The target is the protein component of ribonuclease P from Chlorobiaceae, part of the enzyme that trims the 5′ ends of precursor tRNAs. The site considered here spans the face and exposed edge of a β-sheet, together with neighbouring helices, and mixes hydrophobic patches with many lysines and arginines.

Target sequence: MYPGMLSEKRTNALPRGEIARGKSAVSRLFSQGGRLKGGFLLLIYSASRPVEQAPRIPVRVLFTVGKKLVPRAVDRNRIKRLMREAYRLEKNILTRALAFDAGKGDHQVMLAFLYRARADAIPSLERFRAEIRHMLKNLLSNRLPQTREGDRIE

The binder is a mostly helical, 87-residue minibinder with a short strand near its C-terminus.

Starting sequence: MKSKEEKENEKLFEYFKENKEETIKFAQKIVYAVSGLSPEKSREIAEEYIEELLSSPDEFSKFLNNSDDALAKVLKLAPDLDLEVLD

Backbone model:
């Protein structure tokens, strides 16, 4: 890493001497994470401090479906659409709380929803909404750093 | 004799070796989602991560035992996942 403000990165490559390599770099990005299990969804989540100068996108979401449990692409696409729509309908539980507390606790949150049930009884949109709503409430209250209270009663 | 878990880890190690570019791209999506860095910087991090894992079977085994690492948890499932990023 070049010292001082006279040294600017001029490449897209990550400087080897400035930033921890490999697993250490990833570990710094995933400072808090875990899993929440529901009836037919698994949520894998991570929270980290934003990397400096990155665009502010407080929550990023991945929808995933296992090919072994749901071997047909048409069924996987239907399930992904249901997850996507349910998330969009429920996301304000989380995104408003994070935006409201943006003064000090800037964290980027990654959510990966995994469908864990068979394709022969795909749940209704309302079932997806209920499970995602429960998961988002749990995540906000019990798993992510609580910037809304300032201090986590320490 | 090797446990069932050790056999599964060996299969995953070989899968990542044989499908390294696909694995790097998968990891890049996750790094990008968490970091907010450019796609290029996210790829550099993901590439170094995967190359480090694949250079050491012992480190790969330690990686798979880290249940709290969100990248590790999603990456373990990469061979079986149909993944969509919502942006």

Every structure and every effect on binding described here is computed, not measured. In the starting model, the binder's strand pairs with the target's sheet edge through backbone hydrogen bonds to Val61, Phe63 and Val65, while its helices gather around target Val26, Leu29 and Phe30. Each mutant makes one substitution in the parent, the best design so far, and is compared with it.

Val34Leu, in the binder's second helix, is predicted to be harmless but no improvement, so it is not kept. Leucine lies against the same target residues as valine: Leu29, Phe30 and Met110. Nearby, binder Ala33 gains a backbone hydrogen bond to target Arg60, while binder Tyr32 and Ala70 lose contacts. The extra carbon appears to add little.

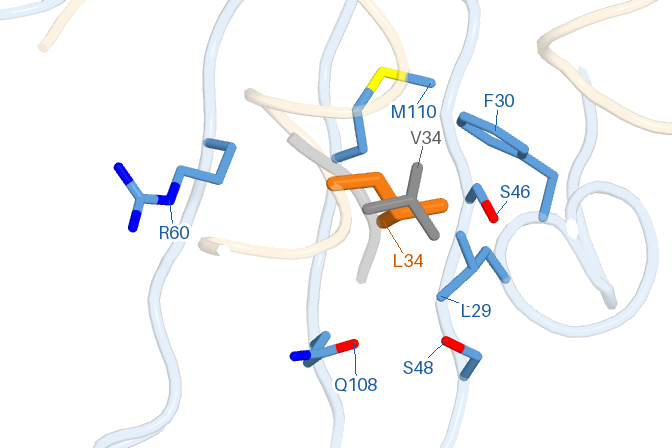
Val34Leu near target Leu29, Phe30 and Met110, with the old side chain in gray, the new one in orange and target residues in blue. In every panel, a dashed line is a polar contact in that particular model; the text goes by what most predictions agree on, which may be fewer bonds.

Leu86Lys, just beyond the binder's strand, ranks level with the parent, and leucine stays. Lysine gives up packing against target Val61 and Tyr87, but still touches Phe63 and Arg84 and retains the backbone hydrogen bond to Val61. That bond may matter more here than the identity of the side chain.

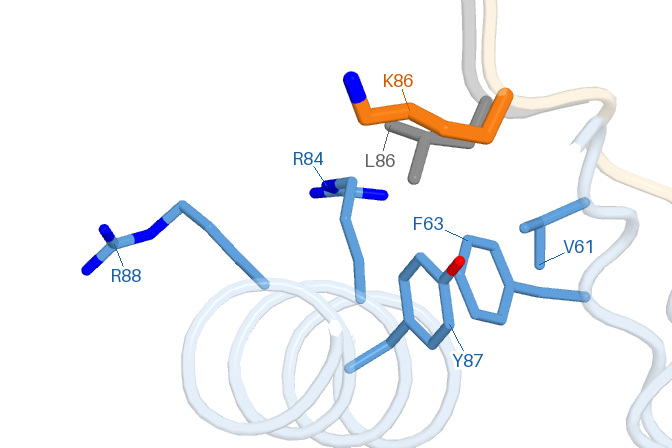
Leu86Lys beside target Val61, Phe63, Arg84 and Tyr87.

Asp82Trp, within the strand, is expected to hurt and is dropped. Aspartate pairs its backbone with target Val65 and forms salt bridges with Arg76 and Lys80. Tryptophan is bulky and uncharged, so it cannot supply those bridges. The mutant cannot be placed reliably on the target, which leaves no new contacts to interpret.

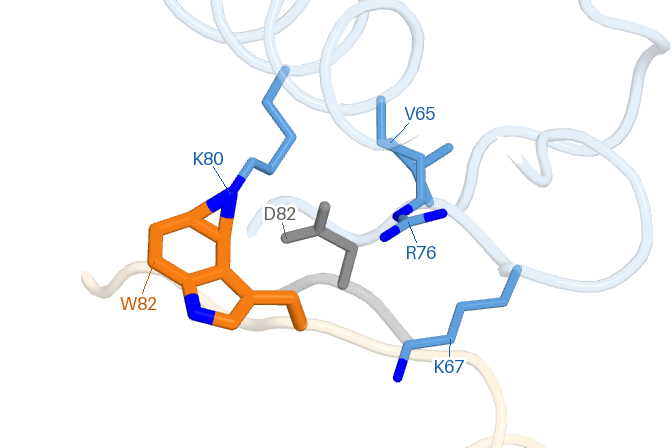
Asp82Trp with target Val65, Lys67, Arg76 and Lys80.

Asp82Leu also underperforms in silico, and the parent stands. Again the binder's placement is uncertain. Because leucine is much smaller than tryptophan, the likelier shared problem is the loss of negative charge beside target Arg76 and Lys80.

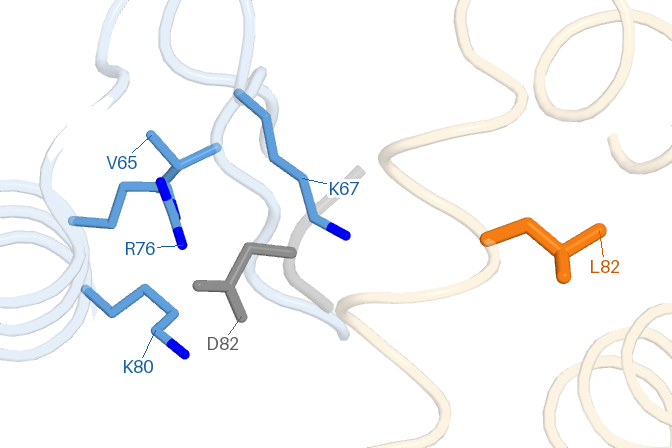
Asp82Leu laid onto the parent's pose, near target Val65, Arg76 and Lys80.

Ile45Tyr, in the third helix, leaves the ranking about where it was and is not adopted. Isoleucine only grazes target Leu14 and Val26. Tyrosine makes fuller contact with Val26, but binder Leu71 loses its own contact with that residue, so gain and loss may cancel.

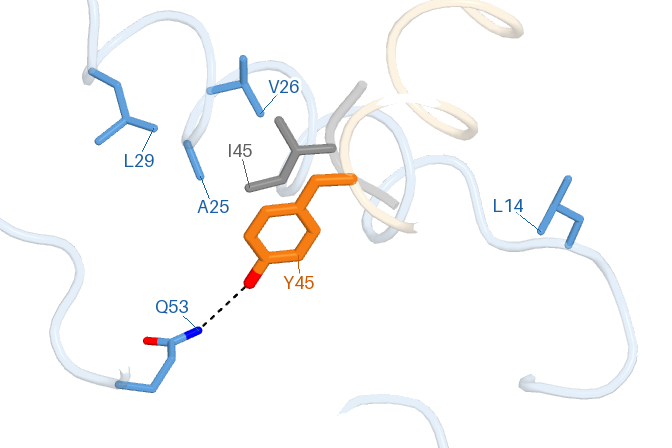
Ile45Tyr near target Leu14, Ala25, Val26 and Leu29.

Val34Ala outperforms the parent in silico by a wide margin and becomes the new parent. Valine rested on target Leu29, Phe30 and Met110; now the binder shifts, and alanine sits against Ala25, Val26 and Leu29. Binder Ile30 reaches target Val26, binder Lys41 reaches target Glu18, and the backbone of binder Ala33 hydrogen-bonds to target Arg60, although some packing on target Lys23 and Phe30 is lost. A lone methyl group plausibly lets the helix settle in a way that neither valine nor leucine allows. Notice how far the effects of one small substitution spread.

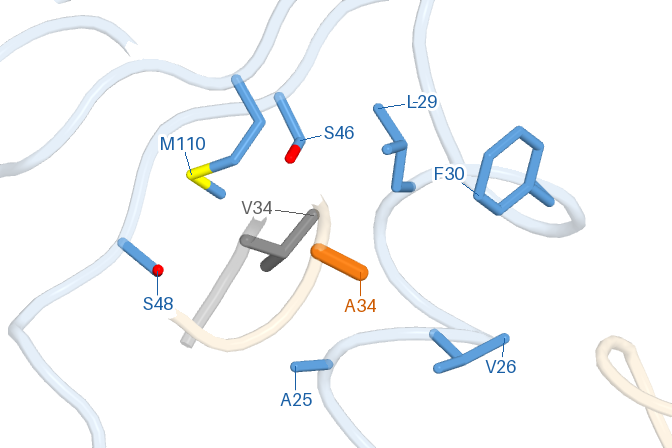
Val34Ala among target Ala25, Val26, Leu29, Phe30 and Met110.

Lys41Val, in the third helix, is predicted to be neutral, and lysine remains. The salt bridge to target Glu18 gives way to a hydrophobic contact with target Leu14. Either these are worth about the same or neither contributes much; a salt bridge seen in a model is not necessarily an important one.

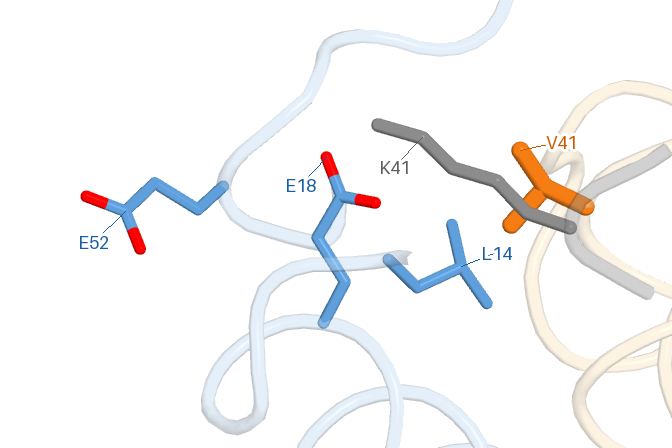
Lys41Val with the target's Leu14, Glu18 and Glu52.

Leu83Phe, in the middle of the strand, ranks far lower and is discarded. Both side chains touch target Thr64, so the local contacts do not explain the size of the drop. Farther away, the binder's helices lose contacts with target Glu18, Ala25 and Val26 and gain others with Phe30. The rigid ring may fit poorly against the sheet and disturb the rest of the interface.

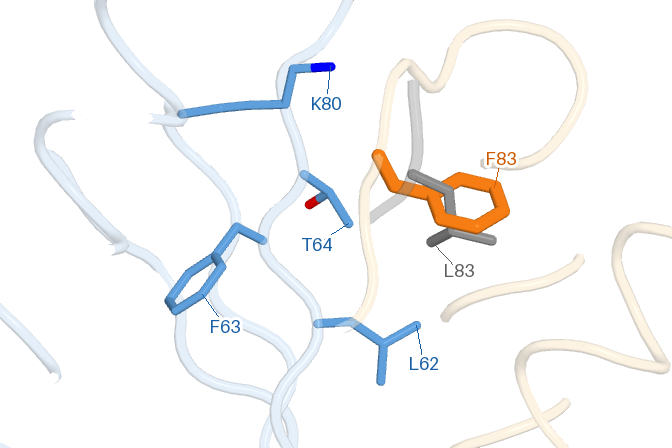
Leu83Phe beside target Leu62, Phe63 and Thr64.

Leu81Phe, at the start of the strand, is predicted to be harmful, so leucine is retained. In this parent, leucine only brushes target Val65, Gly66 and Lys67. Phenylalanine presses against Val65 and Gly66, yet binder Ala33 loses its hydrogen bond to target Arg60. The added packing may come at the expense of fit elsewhere.

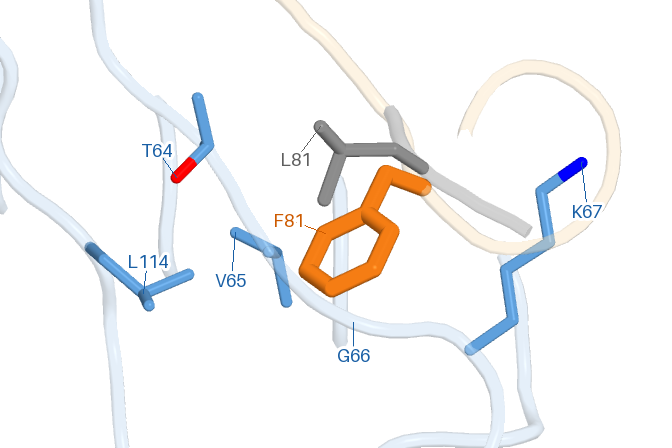
Leu81Phe alongside target Thr64, Val65, Gly66 and Lys67.

Asp82His ranks lower and is set aside. The backbone pairing with target Val65 and the salt bridges to Arg76 and Lys80 disappear, leaving histidine in only glancing contact with Phe63 and Lys80 as the binder shifts. Histidine is polar but not acidic. Together with the tryptophan and leucine mutants, this suggests that the carboxylate helps hold the strand in place.

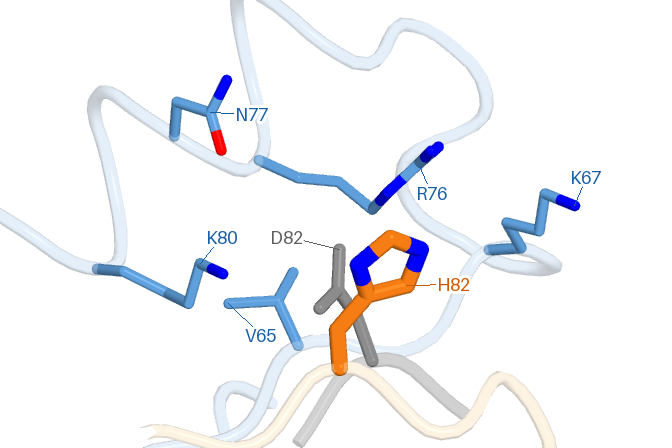
Asp82His near target Val65, Arg76, Asn77 and Lys80.

Glu52Asp, in the binder's third helix, is expected neither to help nor to hurt and is not carried forward. Glutamate has no consistent partner in this parent, and aspartate scarcely reaches target Leu6. With the charge preserved and so little contact at stake, an unchanged ranking is reasonable.

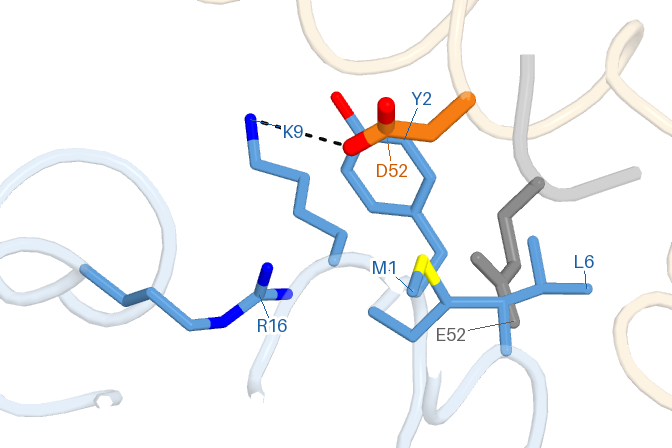
Glu52Asp with target Leu6, Lys9 and Arg16.

Lys73Gln, in the fifth helix, is predicted to be helpful and is taken into the parent. Lysine makes no lasting contact, and in the starting model it lay close to the similarly charged target Arg35. Glutamine settles against Arg35 and Ile44, probably because a neutral side chain can approach without repulsion. The binder also shifts: its Ala34 leaves target Ala25 for Phe30 and Met110 and gains a backbone hydrogen bond to Ser48, while its Ala33 loses the bond to target Arg60.

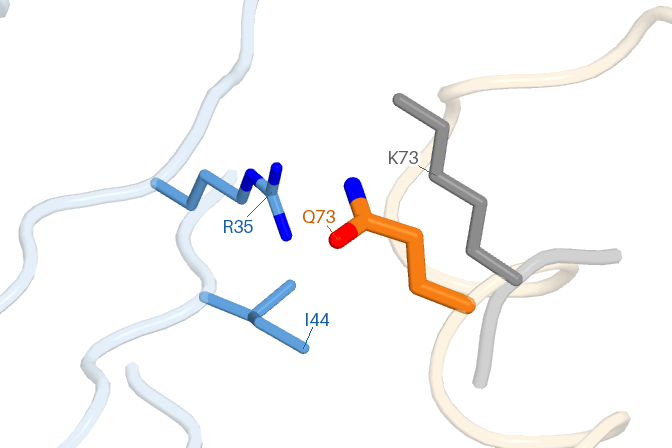
Lys73Gln beside target Arg35 and Ile44, with the old binder laid onto the new pose.

Tyr49Phe, in the third helix, ranks higher and becomes the parent. Both rings cover target Gly22, Lys23 and Val26, so the immediate contacts offer no clear explanation. Tyrosine's hydroxyl may be a liability, since shielding a polar group from water is costly unless it finds a partner. Elsewhere, binder Ile45 gains target Ala25, binder Asp69 loses target Phe30, and the backbone bond from binder Ala34 moves from target Ser48 to Gln108.

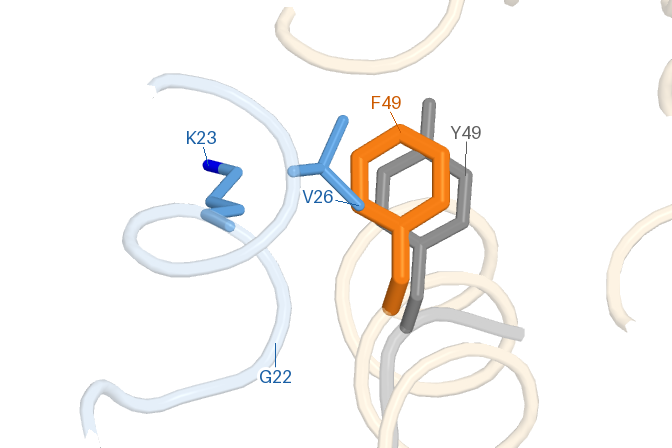
Tyr49Phe against target Gly22, Lys23 and Val26.

Val74Leu, in the fifth helix, is expected to help and is carried forward. Leucine keeps valine's contact with target Ile44 and extends to Ala112, with no contacts changing elsewhere. The longer side chain appears to fill spare hydrophobic space on the face of the sheet.

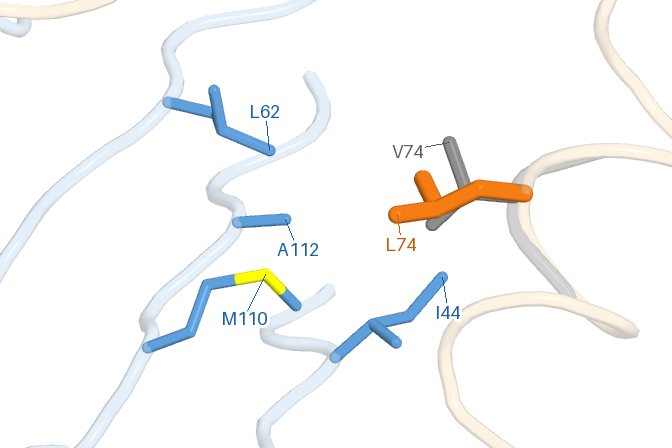
Val74Leu among target Ile44, Leu62, Met110 and Ala112.

Phe49Ile underperforms in silico, so phenylalanine stays. Where the ring spanned target Gly22, Lys23 and Val26, isoleucine merely skims Val26. Other losses include the salt bridge from binder Glu59 to target Lys23. Hydrophobicity alone seems insufficient here: a broad, flat ring can lie over the surface left open by glycine in a way a shorter, branched side chain cannot.

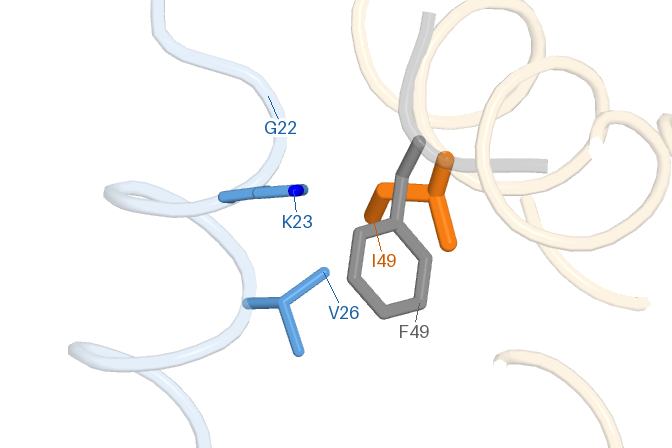
Phe49Ile with target Gly22, Lys23 and Val26.

Leu86Asp is predicted to be harmless, with no gain that would displace the parent. Aspartate keeps the backbone bond to target Val61 and the packing on Val61 and Phe63. It loses Tyr87 and exchanges packing on Arg84 for a salt bridge. Hydrophobic, positive and negative side chains are thus all tolerated, consistent with the backbone doing most of the work.

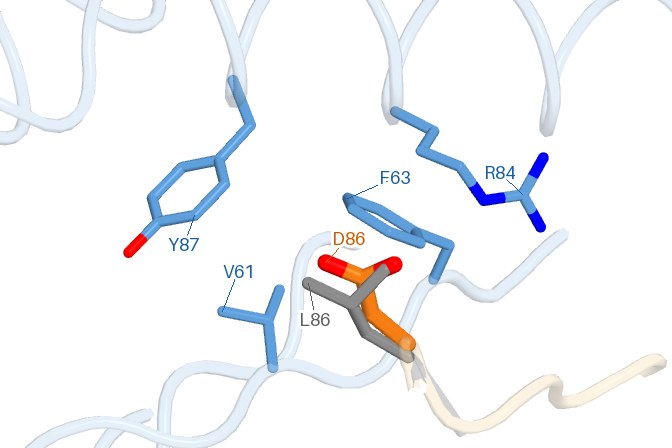
Leu86Asp beside target Val61, Phe63, Arg84 and Tyr87.

Ala70Ile, in the fifth helix, is expected to hurt and is not kept. Alanine lightly touches target Phe30, Ile44, Tyr45, Ser46 and Met110, and isoleucine packs against them all. However, binder Leu74 loses target Ile44, and binder Ile45 loses target Ala25. What looks like a cavity to fill may be clearance that other residues need in order to reach the target.

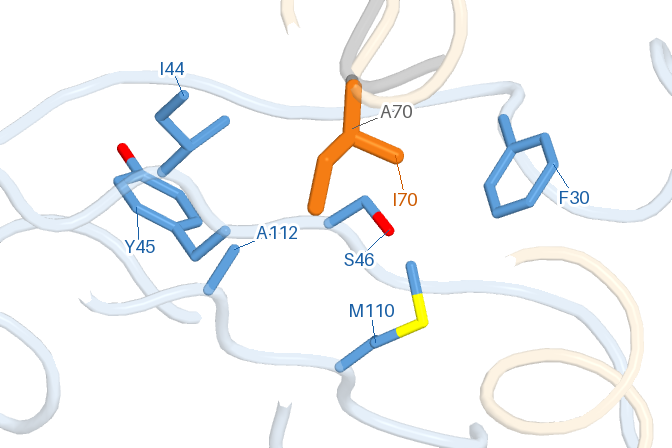
Ala70Ile among target Phe30, Ile44, Tyr45, Ser46 and Met110.

Leu83Asn ranks lower, leaving the parent in place. Leucine rests on target Leu62 and Thr64, whereas asparagine, similar in size but polar, finds no stable partner. Binder Leu86 also loses target Tyr87. Read alongside Leu83Phe, this suggests that the position needs both hydrophobic character and a suitable shape.

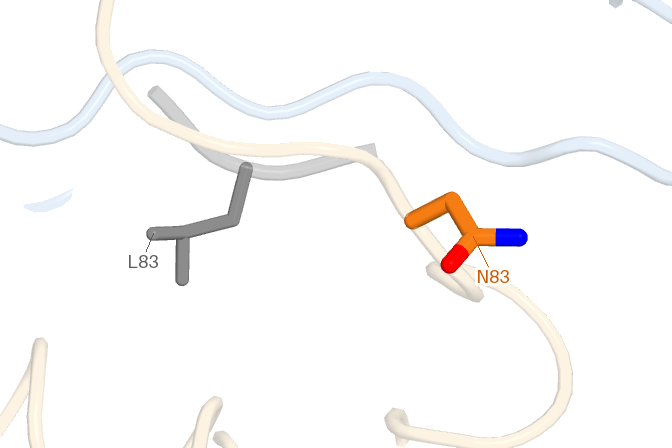
Leu83Asn with the old binder laid onto the new pose and no target residue close enough to be drawn.

The best design overall combines Val34Ala, Tyr49Phe, Lys73Gln and Val74Leu. It ranks far above the starting design, and its interface is predicted with confidence.

Final sequence: MKSKEEKENEKLFEYFKENKEETIKFAQKIVYAASGLSPEKSREIAEEFIEELLSSPDEFSKFLNNSDDALAQLLKLAPDLDLEVLD

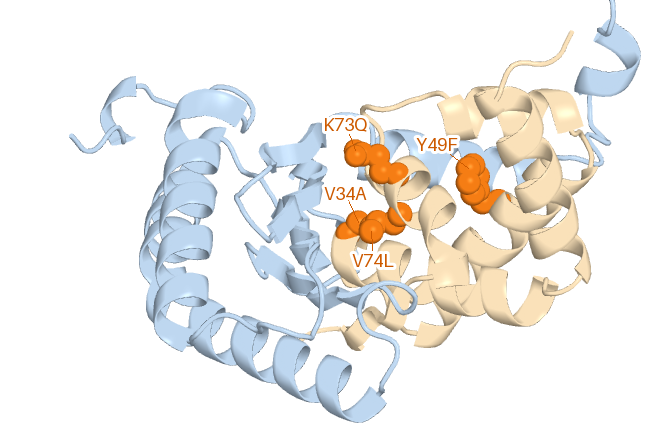
The whole final complex, with the target in pale blue, the binder in pale orange and the side chains that differ from the start as orange spheres.

For this target, the predictions favor a binder strand paired with the sheet edge along target Val61, Phe63 and Val65. On that strand they favor aspartate at position 82, facing target Arg76 and Lys80, and leucine at 81 and 83. Among the binder's helices, they favor a small alanine at 34 and 70, a phenylalanine ring at 49 over target Gly22, Lys23 and Val26, a neutral glutamine at 73 beside target Arg35, and a leucine at 74 that reaches target Ile44 and Ala112. Binder positions 41, 45, 52 and 86 tolerate the substitutions tried. The predictions argue against giving up the negative charge at 82 or the ring at 49, placing phenylalanine at 81 or especially 83, making 83 polar, adding bulk at 34 or 70, and setting a positive charge at 73 next to the target's arginine.